# Editing a minibinder against an arginine-bordered strand surface

The site posed a mixed chemical problem: its strands exposed isoleucine, phenylalanine and threonine side chains among arginines and a few acidic residues. A binder had to cover the nonpolar surface without stripping water from charges it could not pair.

The target was an unannotated protein, or possibly one domain of it, from an unclassified Lentimonas: MILEPGETIFVASRRNFESDQRRHFVGTVERCTETTVRAIGYVFMMNLNKRFEKKPEKRTQIFSLIDSRIIINVLPSGASLDHIEYISQANRLYLCDGQDFIYDINEFRTG

The starting design was a 72-residue minibinder: SIDEILDEFFEEVNSIMDSLADKNPKLANEIGDHTDDFDEFLEKNNIEDPEELEKYISQFLEFLKKLVKAAQ

In silico complex, binder last:
């Protein structure tokens, strides 16, 4: 995978155990190397009701690109990062920005 | 394995930066910069021994935790 600064990414962690905390990250790449990516964006954490809750503060995260425990998707350009939200429609989970951007993330709705 | 050690390392760094996101985002960014430098050090020195890698990581994480404590 080749990532470039300015790209928007969606990151999910593979769940190995039921007790593992389930979280997603949606952010913009600030820099990357052959083995790492640093991005700034928002963390979504699964709450006790089994729904992802957006954490309010913008977060810096660093991920290993050789990490078999995470999945990184490059999102289409044009999303407004500051307005990123999750919506549930027709029993499917979507990432949206309150405008024209919508991306199906239902495959990751449980983690 | 080396991959698992690195996965756990970055999870720990991200946890530290998360804890600072509300009250000290400048320090969270500085920790990101330190982590970028540390990652470059590991790559340039081609650290392949798991025991050696864990030693460097432990020292670096101790450094980060001292930075956080000093800022509180």
């Amino acid at each position: 995978m080749i990532l470039e600064p300015g790209e928007t990414i969606f990151v999910a962690s593979r769940r190995n155990f039921e007790s593992d905390q389930r979280r997603h990250f949606v952010g913009t790449v600030e820099r990357c190397t052959e083995t790492t990516v640093r991005a700034i964006g928002y963390v979504f954490m699964m709450n006790l009701n089994k729904r992802f809750e957006k954490k309010p503060e913008k977060r810096t995260q660093i991920f290993s690109l050789i990490d078999s425990r995470i999945i990184i998707n490059v999102l289409p350009s044009g999303a407004s990062l500051d307005h990123i939200e999750y919506i549930s429609q027709a029993n499917r989970l979507y990432l949206c920005d309150g405008q024209d951007f919508i991306y199906d993330i239902n495959e990751f709705r449980t983690g | 394995s080396i991959d698992e050690i690195l996965d756990e390392f970055f999870e720990e760094v991200n946890s530290i930066m998360d804890s600072l996101a509300d009250k000290n985002p400048k320090l969270a960014n500085e920790i990101g910069d330190h982590t970028d430098d540390f990652d470059e050090f590991l790559e340039k020195n081609n650290i392949e021994d798991p025991e050696e890698l864990e030693k460097y990581i432990s020292q670096f994480l101790e450094f980060l935790k001292k930075l956080v404590k000093a800022a509180q």

All structures and effects came from computational modelling and scoring of the interface, with nothing measured by experiment. Each variant was made by editing the working design, the best binder up to that point.

## p.Glu11Tyr

The predicted effect of p.Glu11Tyr, in helix 1, was negative. Glu11 had formed a salt bridge with target Arg69, whereas tyrosine lay against target Arg15. The ring apparently did not make up for the lost charge pair.

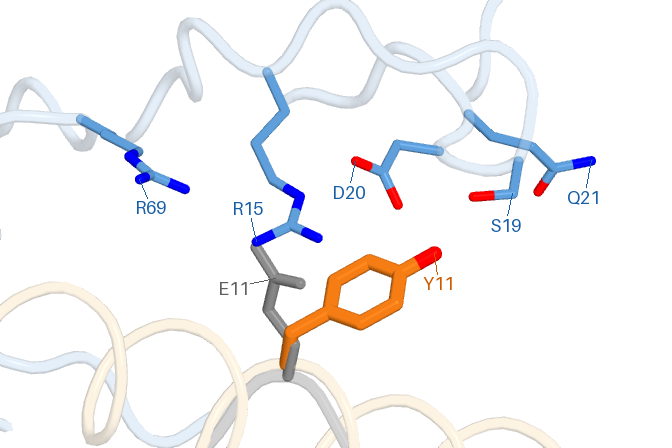
The p.Glu11Tyr edit near target Arg15 and Arg69, with the old side chain gray, the new one orange and target residues blue. The close-ups each come from a single predicted structure, whose polar contacts are dashed; the text follows the consensus of the predictions, so the two can differ.

## p.Phe10Leu

With p.Phe10Leu, the variant scored far below the working design. Phe10, in helix 1, had rested on target Thr36, Ile62 and Ser64. Leucine exchanged Thr36 for target Phe63, and the neighbouring binder Glu11 lost its salt bridge. Either change could have contributed.

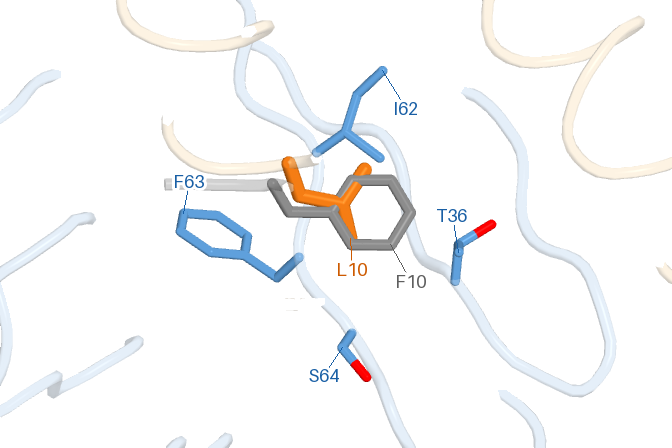
The p.Phe10Leu edit with target Thr36, Ile62, Phe63 and Ser64.

## p.Phe10Ala

Predicted affinity decreased sharply with p.Phe10Ala. The binder could not be placed reliably, so its new contacts were unknown. A methyl group was probably too small to cover the strand surface that the ring had occupied.

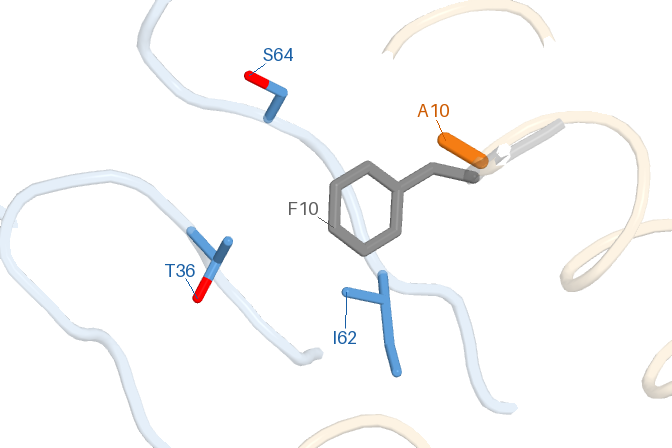
The p.Phe10Ala edit overlaid on the earlier pose, with target Thr36, Ile62 and Ser64.

## p.Phe10Asp, p.Glu11Ala and p.Met17Phe

Together, p.Phe10Asp, p.Glu11Ala and p.Met17Phe were far inferior by the score, and no dependable complex emerged. The edits put charge at a nonpolar contact, removed a partner of target Arg69 and enlarged a side chain that had fitted against target Thr60 and Ile62. Their costs could not be separated.

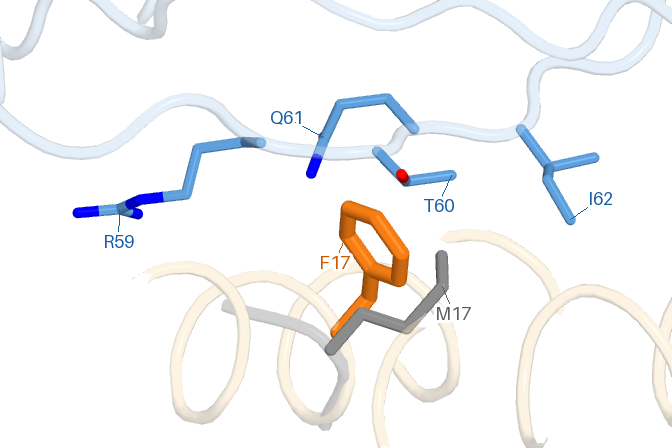
The p.Met17Phe edit overlaid on the earlier pose, beside target Thr60, Gln61 and Ile62.

## p.Phe10Tyr

The p.Phe10Tyr variant had lower predicted affinity. Like phenylalanine, tyrosine touched target Thr36, Ile62 and Ser64, so the contacts did not explain the decline. Partly burying the added hydroxyl may have carried a cost.

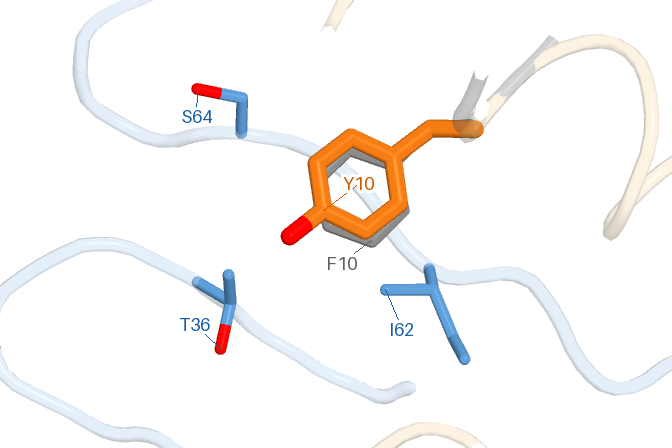
The p.Phe10Tyr edit with target Thr36, Ile62 and Ser64.

## p.Gly32Trp, p.Asp33Tyr and p.Glu43Arg

In helix 2, p.Gly32Trp, p.Asp33Tyr and p.Glu43Arg had a strongly negative predicted effect and left the binding geometry uncertain. Gly32 had grazed target Arg38 and Ile62, Asp33 had paired with that arginine, and Glu43 had sat near target Glu34. Crowding and a lost salt bridge may have outweighed any relief of repulsion.

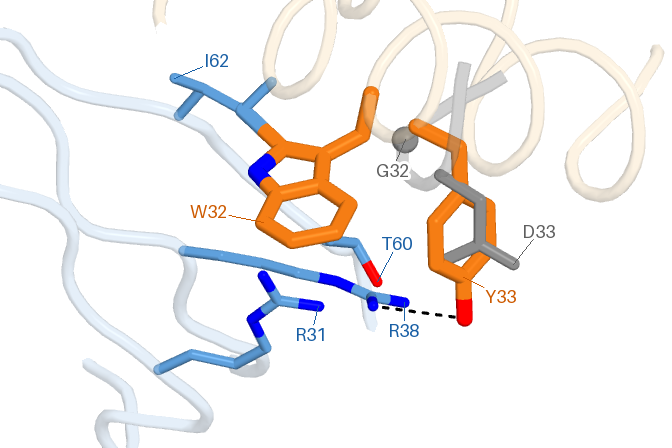
The p.Gly32Trp and p.Asp33Tyr edits with target Arg31, Arg38, Thr60 and Ile62.

## p.Glu11Asp, p.Ser15Asp and p.Ala28Val

With p.Glu11Asp, p.Ser15Asp and p.Ala28Val, predicted affinity increased greatly. Asp11 kept the salt bridge to target Arg69 and added one to target Arg15. Binder positions 15 and 28 had lacked stable contacts, but Asp15 now also paired with target Arg15, and Val28 brushed target Thr60.

Binder Asn29 lost its hydrogen bonding to target Arg38. Better charge matching along helix 1 plausibly outweighed that loss, although no edit was tested alone here. All three were carried forward.

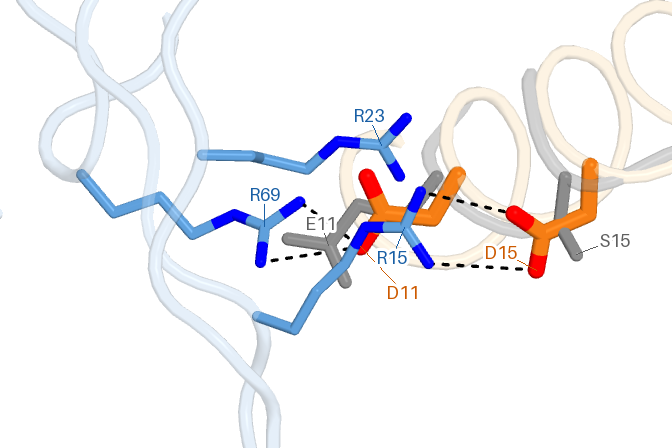
The p.Glu11Asp and p.Ser15Asp edits with target Arg15, Arg23 and Arg69.

## p.Asp39Leu

The p.Asp39Leu variant scored below the new working design. Asp39, in helix 2, had lightly touched target Thr33, Thr35 and Thr36, while leucine skimmed only Thr36. Binder Asp7 also lost a backbone hydrogen bond with target Arg69. Leucine seemed to add nonpolar bulk without finding a close fit.

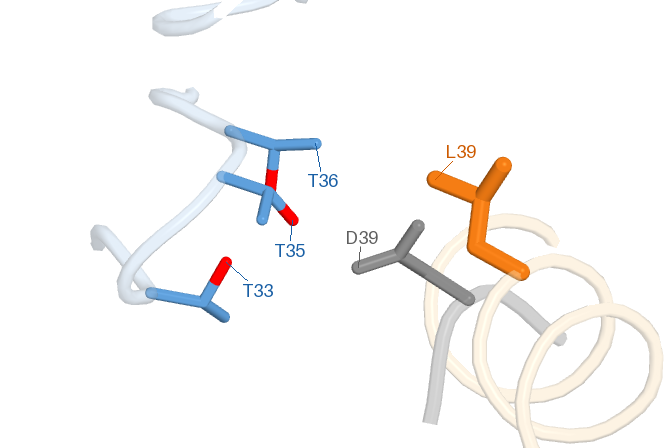
The p.Asp39Leu edit with target Thr33, Thr35 and Thr36.

## p.Asp18Gln, p.Asp22Tyr and p.Asp39His

Predicted affinity was much lower after p.Asp18Gln, p.Asp22Tyr and p.Asp39His, and no trustworthy arrangement was found. Asp18 had formed salt bridges with target Arg23 and Arg59 and a hydrogen bond with target Gln61. Neutralizing it was a plausible cause, though the other edits could have shared responsibility.

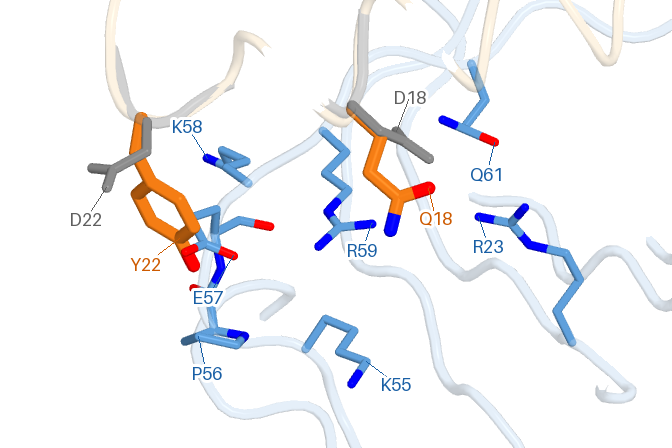
The p.Asp18Gln and p.Asp22Tyr edits overlaid on the earlier pose, with target Arg23, Glu57, Arg59 and Gln61.

## p.Asn14Leu, p.Ala21Asp and p.Asn29Val

The combination of p.Asn14Leu, p.Ala21Asp and p.Asn29Val scored far below the working design, with its placement unresolved. Asn14 had hydrogen-bonded to the backbone of target Ile62, which a leucine side chain cannot do. Ala21 and Asn29 had made only glancing contacts, although an acid at position 21 might have repelled target Glu57.

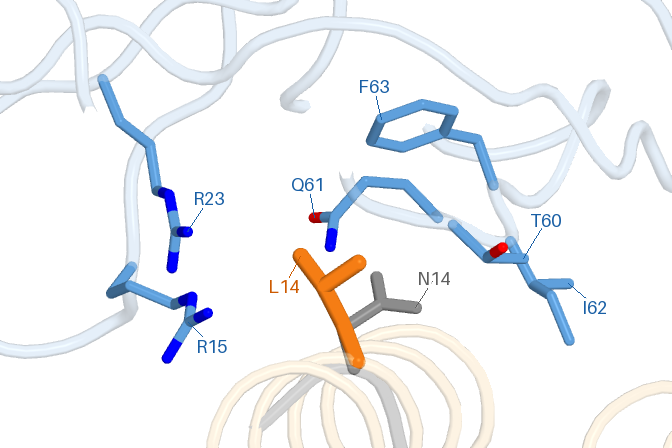
The p.Asn14Leu edit overlaid on the earlier pose, near target Gln61 and Ile62.

## p.Phe10Asp, p.Asn14Arg and p.Asp18Glu

The predicted effect of p.Phe10Asp, p.Asn14Arg and p.Asp18Glu was strongly negative. No credible pose was available to inspect. Nonpolar packing, the bond to the target's Ile62 backbone and the geometry of the Asp18 salt bridges may all have suffered at once.

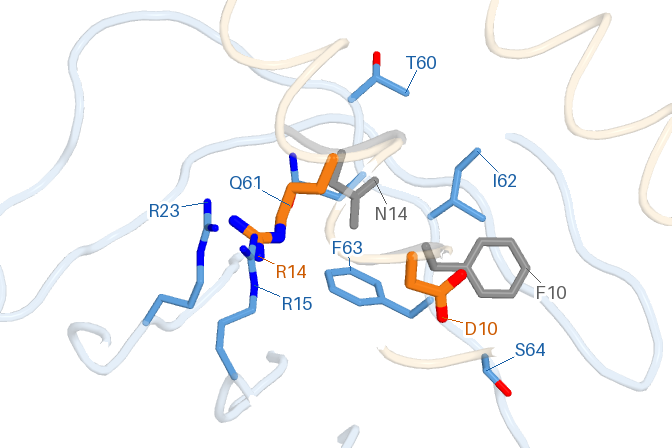
The p.Phe10Asp and p.Asn14Arg edits overlaid on the earlier pose, with target Gln61, Ile62, Phe63 and Ser64.

## p.Asp15Asn

By the score, p.Asp15Asn was inferior. The salt bridge to target Arg15 disappeared, leaving asparagine in marginal contact with target Arg23. Because the amide is nearly the same size as the acid, this suggested that the charge at binder position 15 was useful.

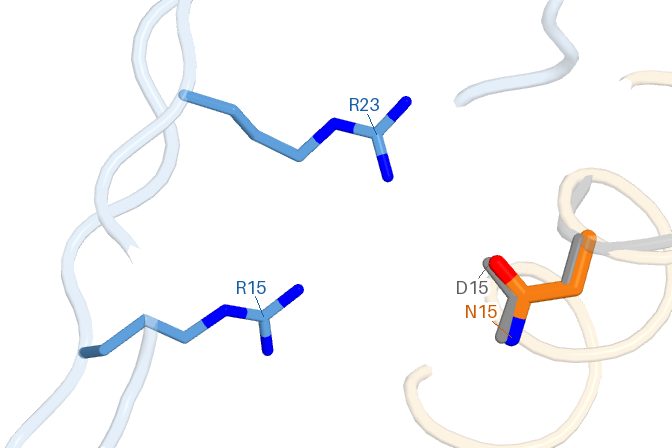
The p.Asp15Asn edit with target Arg15 and Arg23.

## p.Phe10Leu, p.Asp22Gly and p.Asp33Lys

Predicted affinity was essentially unchanged by p.Phe10Leu, p.Asp22Gly and p.Asp33Lys, which were not retained. Leu10 again traded target Thr36 for Phe63, and Lys33 gave up the salt bridge to target Arg38. In the binder's loop, Gly22 removed an acid from beside target Glu57. That relief may have offset the losses, or leucine may have been better tolerated in this background.

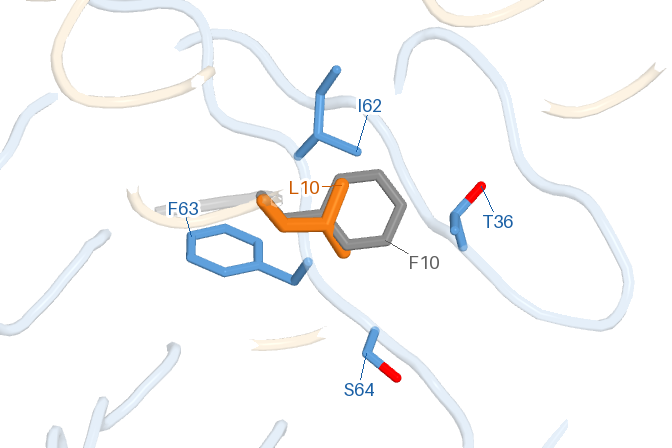
The p.Phe10Leu edit beside target Thr36, Ile62, Phe63 and Ser64.

## p.Asp3Glu, p.Phe10Arg and p.Val28Ala

A variant with p.Asp3Glu, p.Phe10Arg and p.Val28Ala was far inferior by the score and could not be positioned with confidence. Asp3 and Val28 had only skimmed target Ile66 and Thr60, respectively. Suspicion therefore fell mainly on the charged arginine replacing the ring over target Ile62.

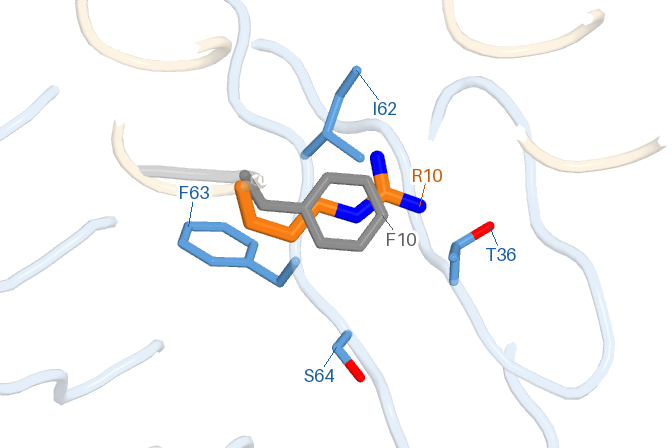
The p.Phe10Arg edit overlaid on the earlier pose, with target Thr36, Ile62, Phe63 and Ser64.

## p.Glu8Lys, p.Asp18Lys and p.Glu43Asp

After p.Glu8Lys, p.Asp18Lys and p.Glu43Asp, predicted affinity decreased steeply, and the modelled complex was unreliable. Lysine at position 18 would have faced target Arg23 and Arg59, presumably turning attraction into repulsion. Hydrogen bonds from Glu8 to target Asn16 and from Glu43 to target Thr35 were also at risk.

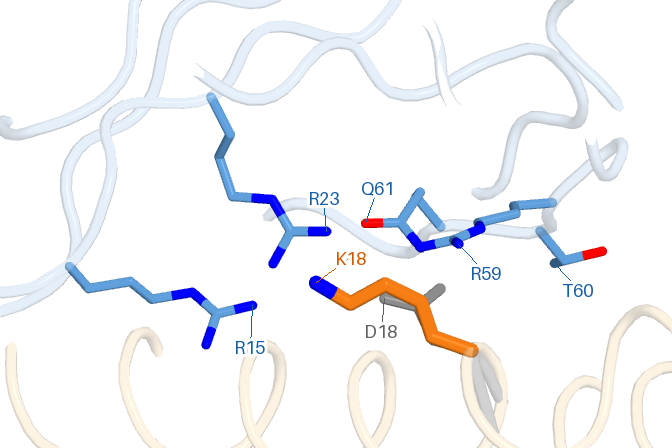
The p.Asp18Lys edit overlaid on the earlier pose, with target Arg23, Arg59 and Gln61.

## p.Asp39Val

The p.Asp39Val variant scored above the working design and replaced it. Where aspartate had made light contact, valine settled against target Thr33 and Thr36. Binder Asp36 and Glu40 also reached Thr33, and Glu40 gained a salt bridge to target Arg31. Given the leucine result, valine's compact, branched shape probably mattered more than hydrophobicity alone.

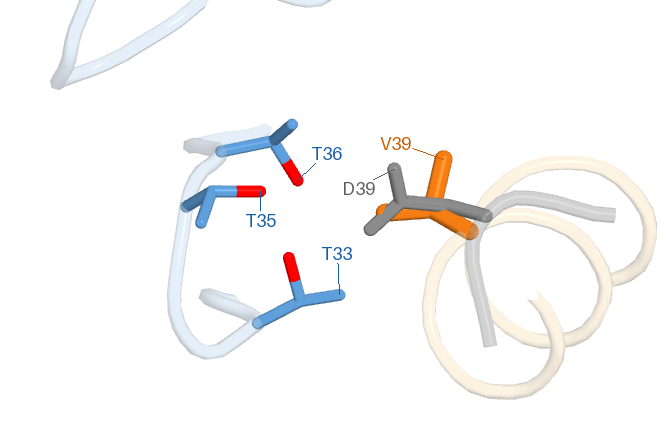
The p.Asp39Val edit with target Thr33, Thr35 and Thr36.

## p.Asp7Phe, p.Phe10Leu and p.Asp22Gly

The joint predicted effect of p.Asp7Phe, p.Phe10Leu and p.Asp22Gly was positive, and all were kept. Asp7 had paired with target Arg69 but lay close to the like charge of target Asp67. Phenylalanine instead leaned on target Arg69 and Ile70.

Leu10 contacted target Ile62, Phe63 and Ser64, while Gly22 again removed the charge near target Glu57. Broader packing and less repulsion offered a reasonable explanation, but no single edit could be credited.

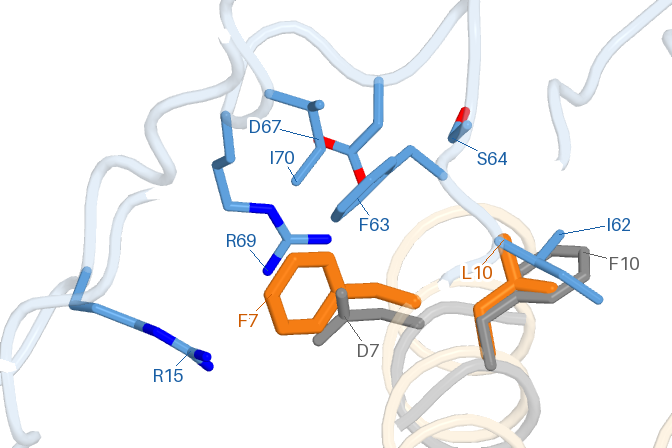
The p.Phe10Leu and p.Asp7Phe edits with target Ile62, Phe63, Asp67, Arg69 and Ile70.

## p.His34Ala

The predicted effect of p.His34Ala was about neutral, and the edit was not adopted. Neither side chain at this helix 2 position engaged the target consistently, which fitted the lack of change.

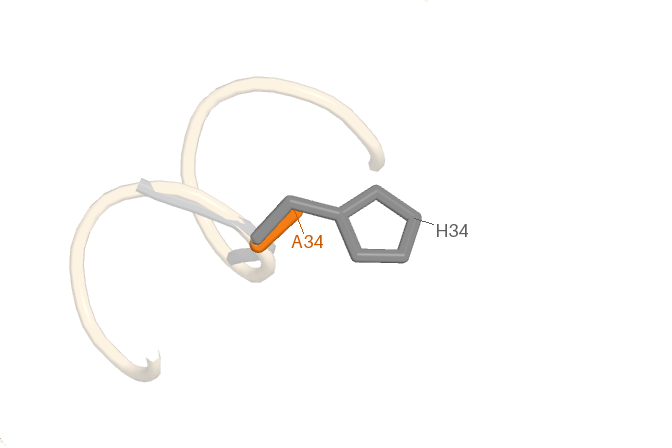
The p.His34Ala edit, with no target residue near enough to draw.

## The final design and what the predictions favored

The best design carried p.Asp7Phe, p.Phe10Leu, p.Glu11Asp, p.Ser15Asp, p.Asp22Gly, p.Ala28Val and p.Asp39Val. It scored far above the start, with a confidently modelled interface.

Its sequence was: SIDEILFEFLDEVNDIMDSLAGKNPKLVNEIGDHTDDFVEFLEKNNIEDPEELEKYISQFLEFLKKLVKAAQ

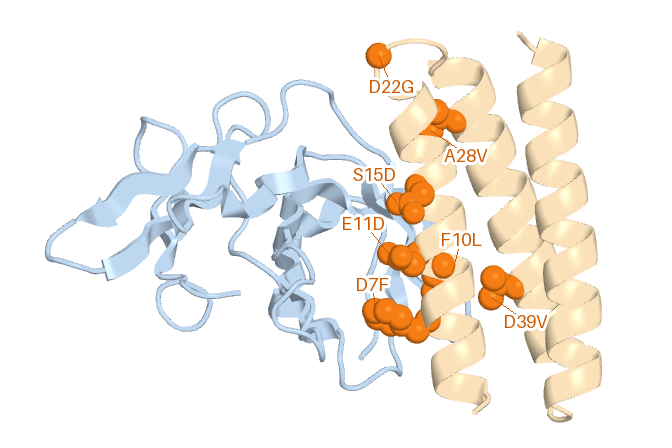
The final complex, with the target pale blue, the binder pale orange and side chains differing from the start as orange spheres.

The predictions favored a nonpolar centre, with binder positions 10 and 17 covering target Ile62 and binder Asn14 bonding to its backbone. Phenylalanine suited position 10, while leucine was tolerated only in later combinations that included Gly22. Alanine, tyrosine and every combination with a charge there scored lower. At the edges, Phe7 extended the packing as part of a favorable set, and position 39 preferred valine to aspartate or leucine.

Around this centre, the predictions favored binder acids facing target arginines: positions 11 and 15 near Arg15, position 18 at Arg23 and Arg59, and positions 33, 36, 37 and 40 near Arg31 or Arg38. Asp15 had support from a single edit, although its salt bridge was absent from the final model, while the case for Asp18 rested on contacts and combined edits. The results suggested avoiding neutralizing or reversing these helix 1 charges and, more tentatively, avoiding bulk at binder position 32 and acids beside target Glu57 or Asp67.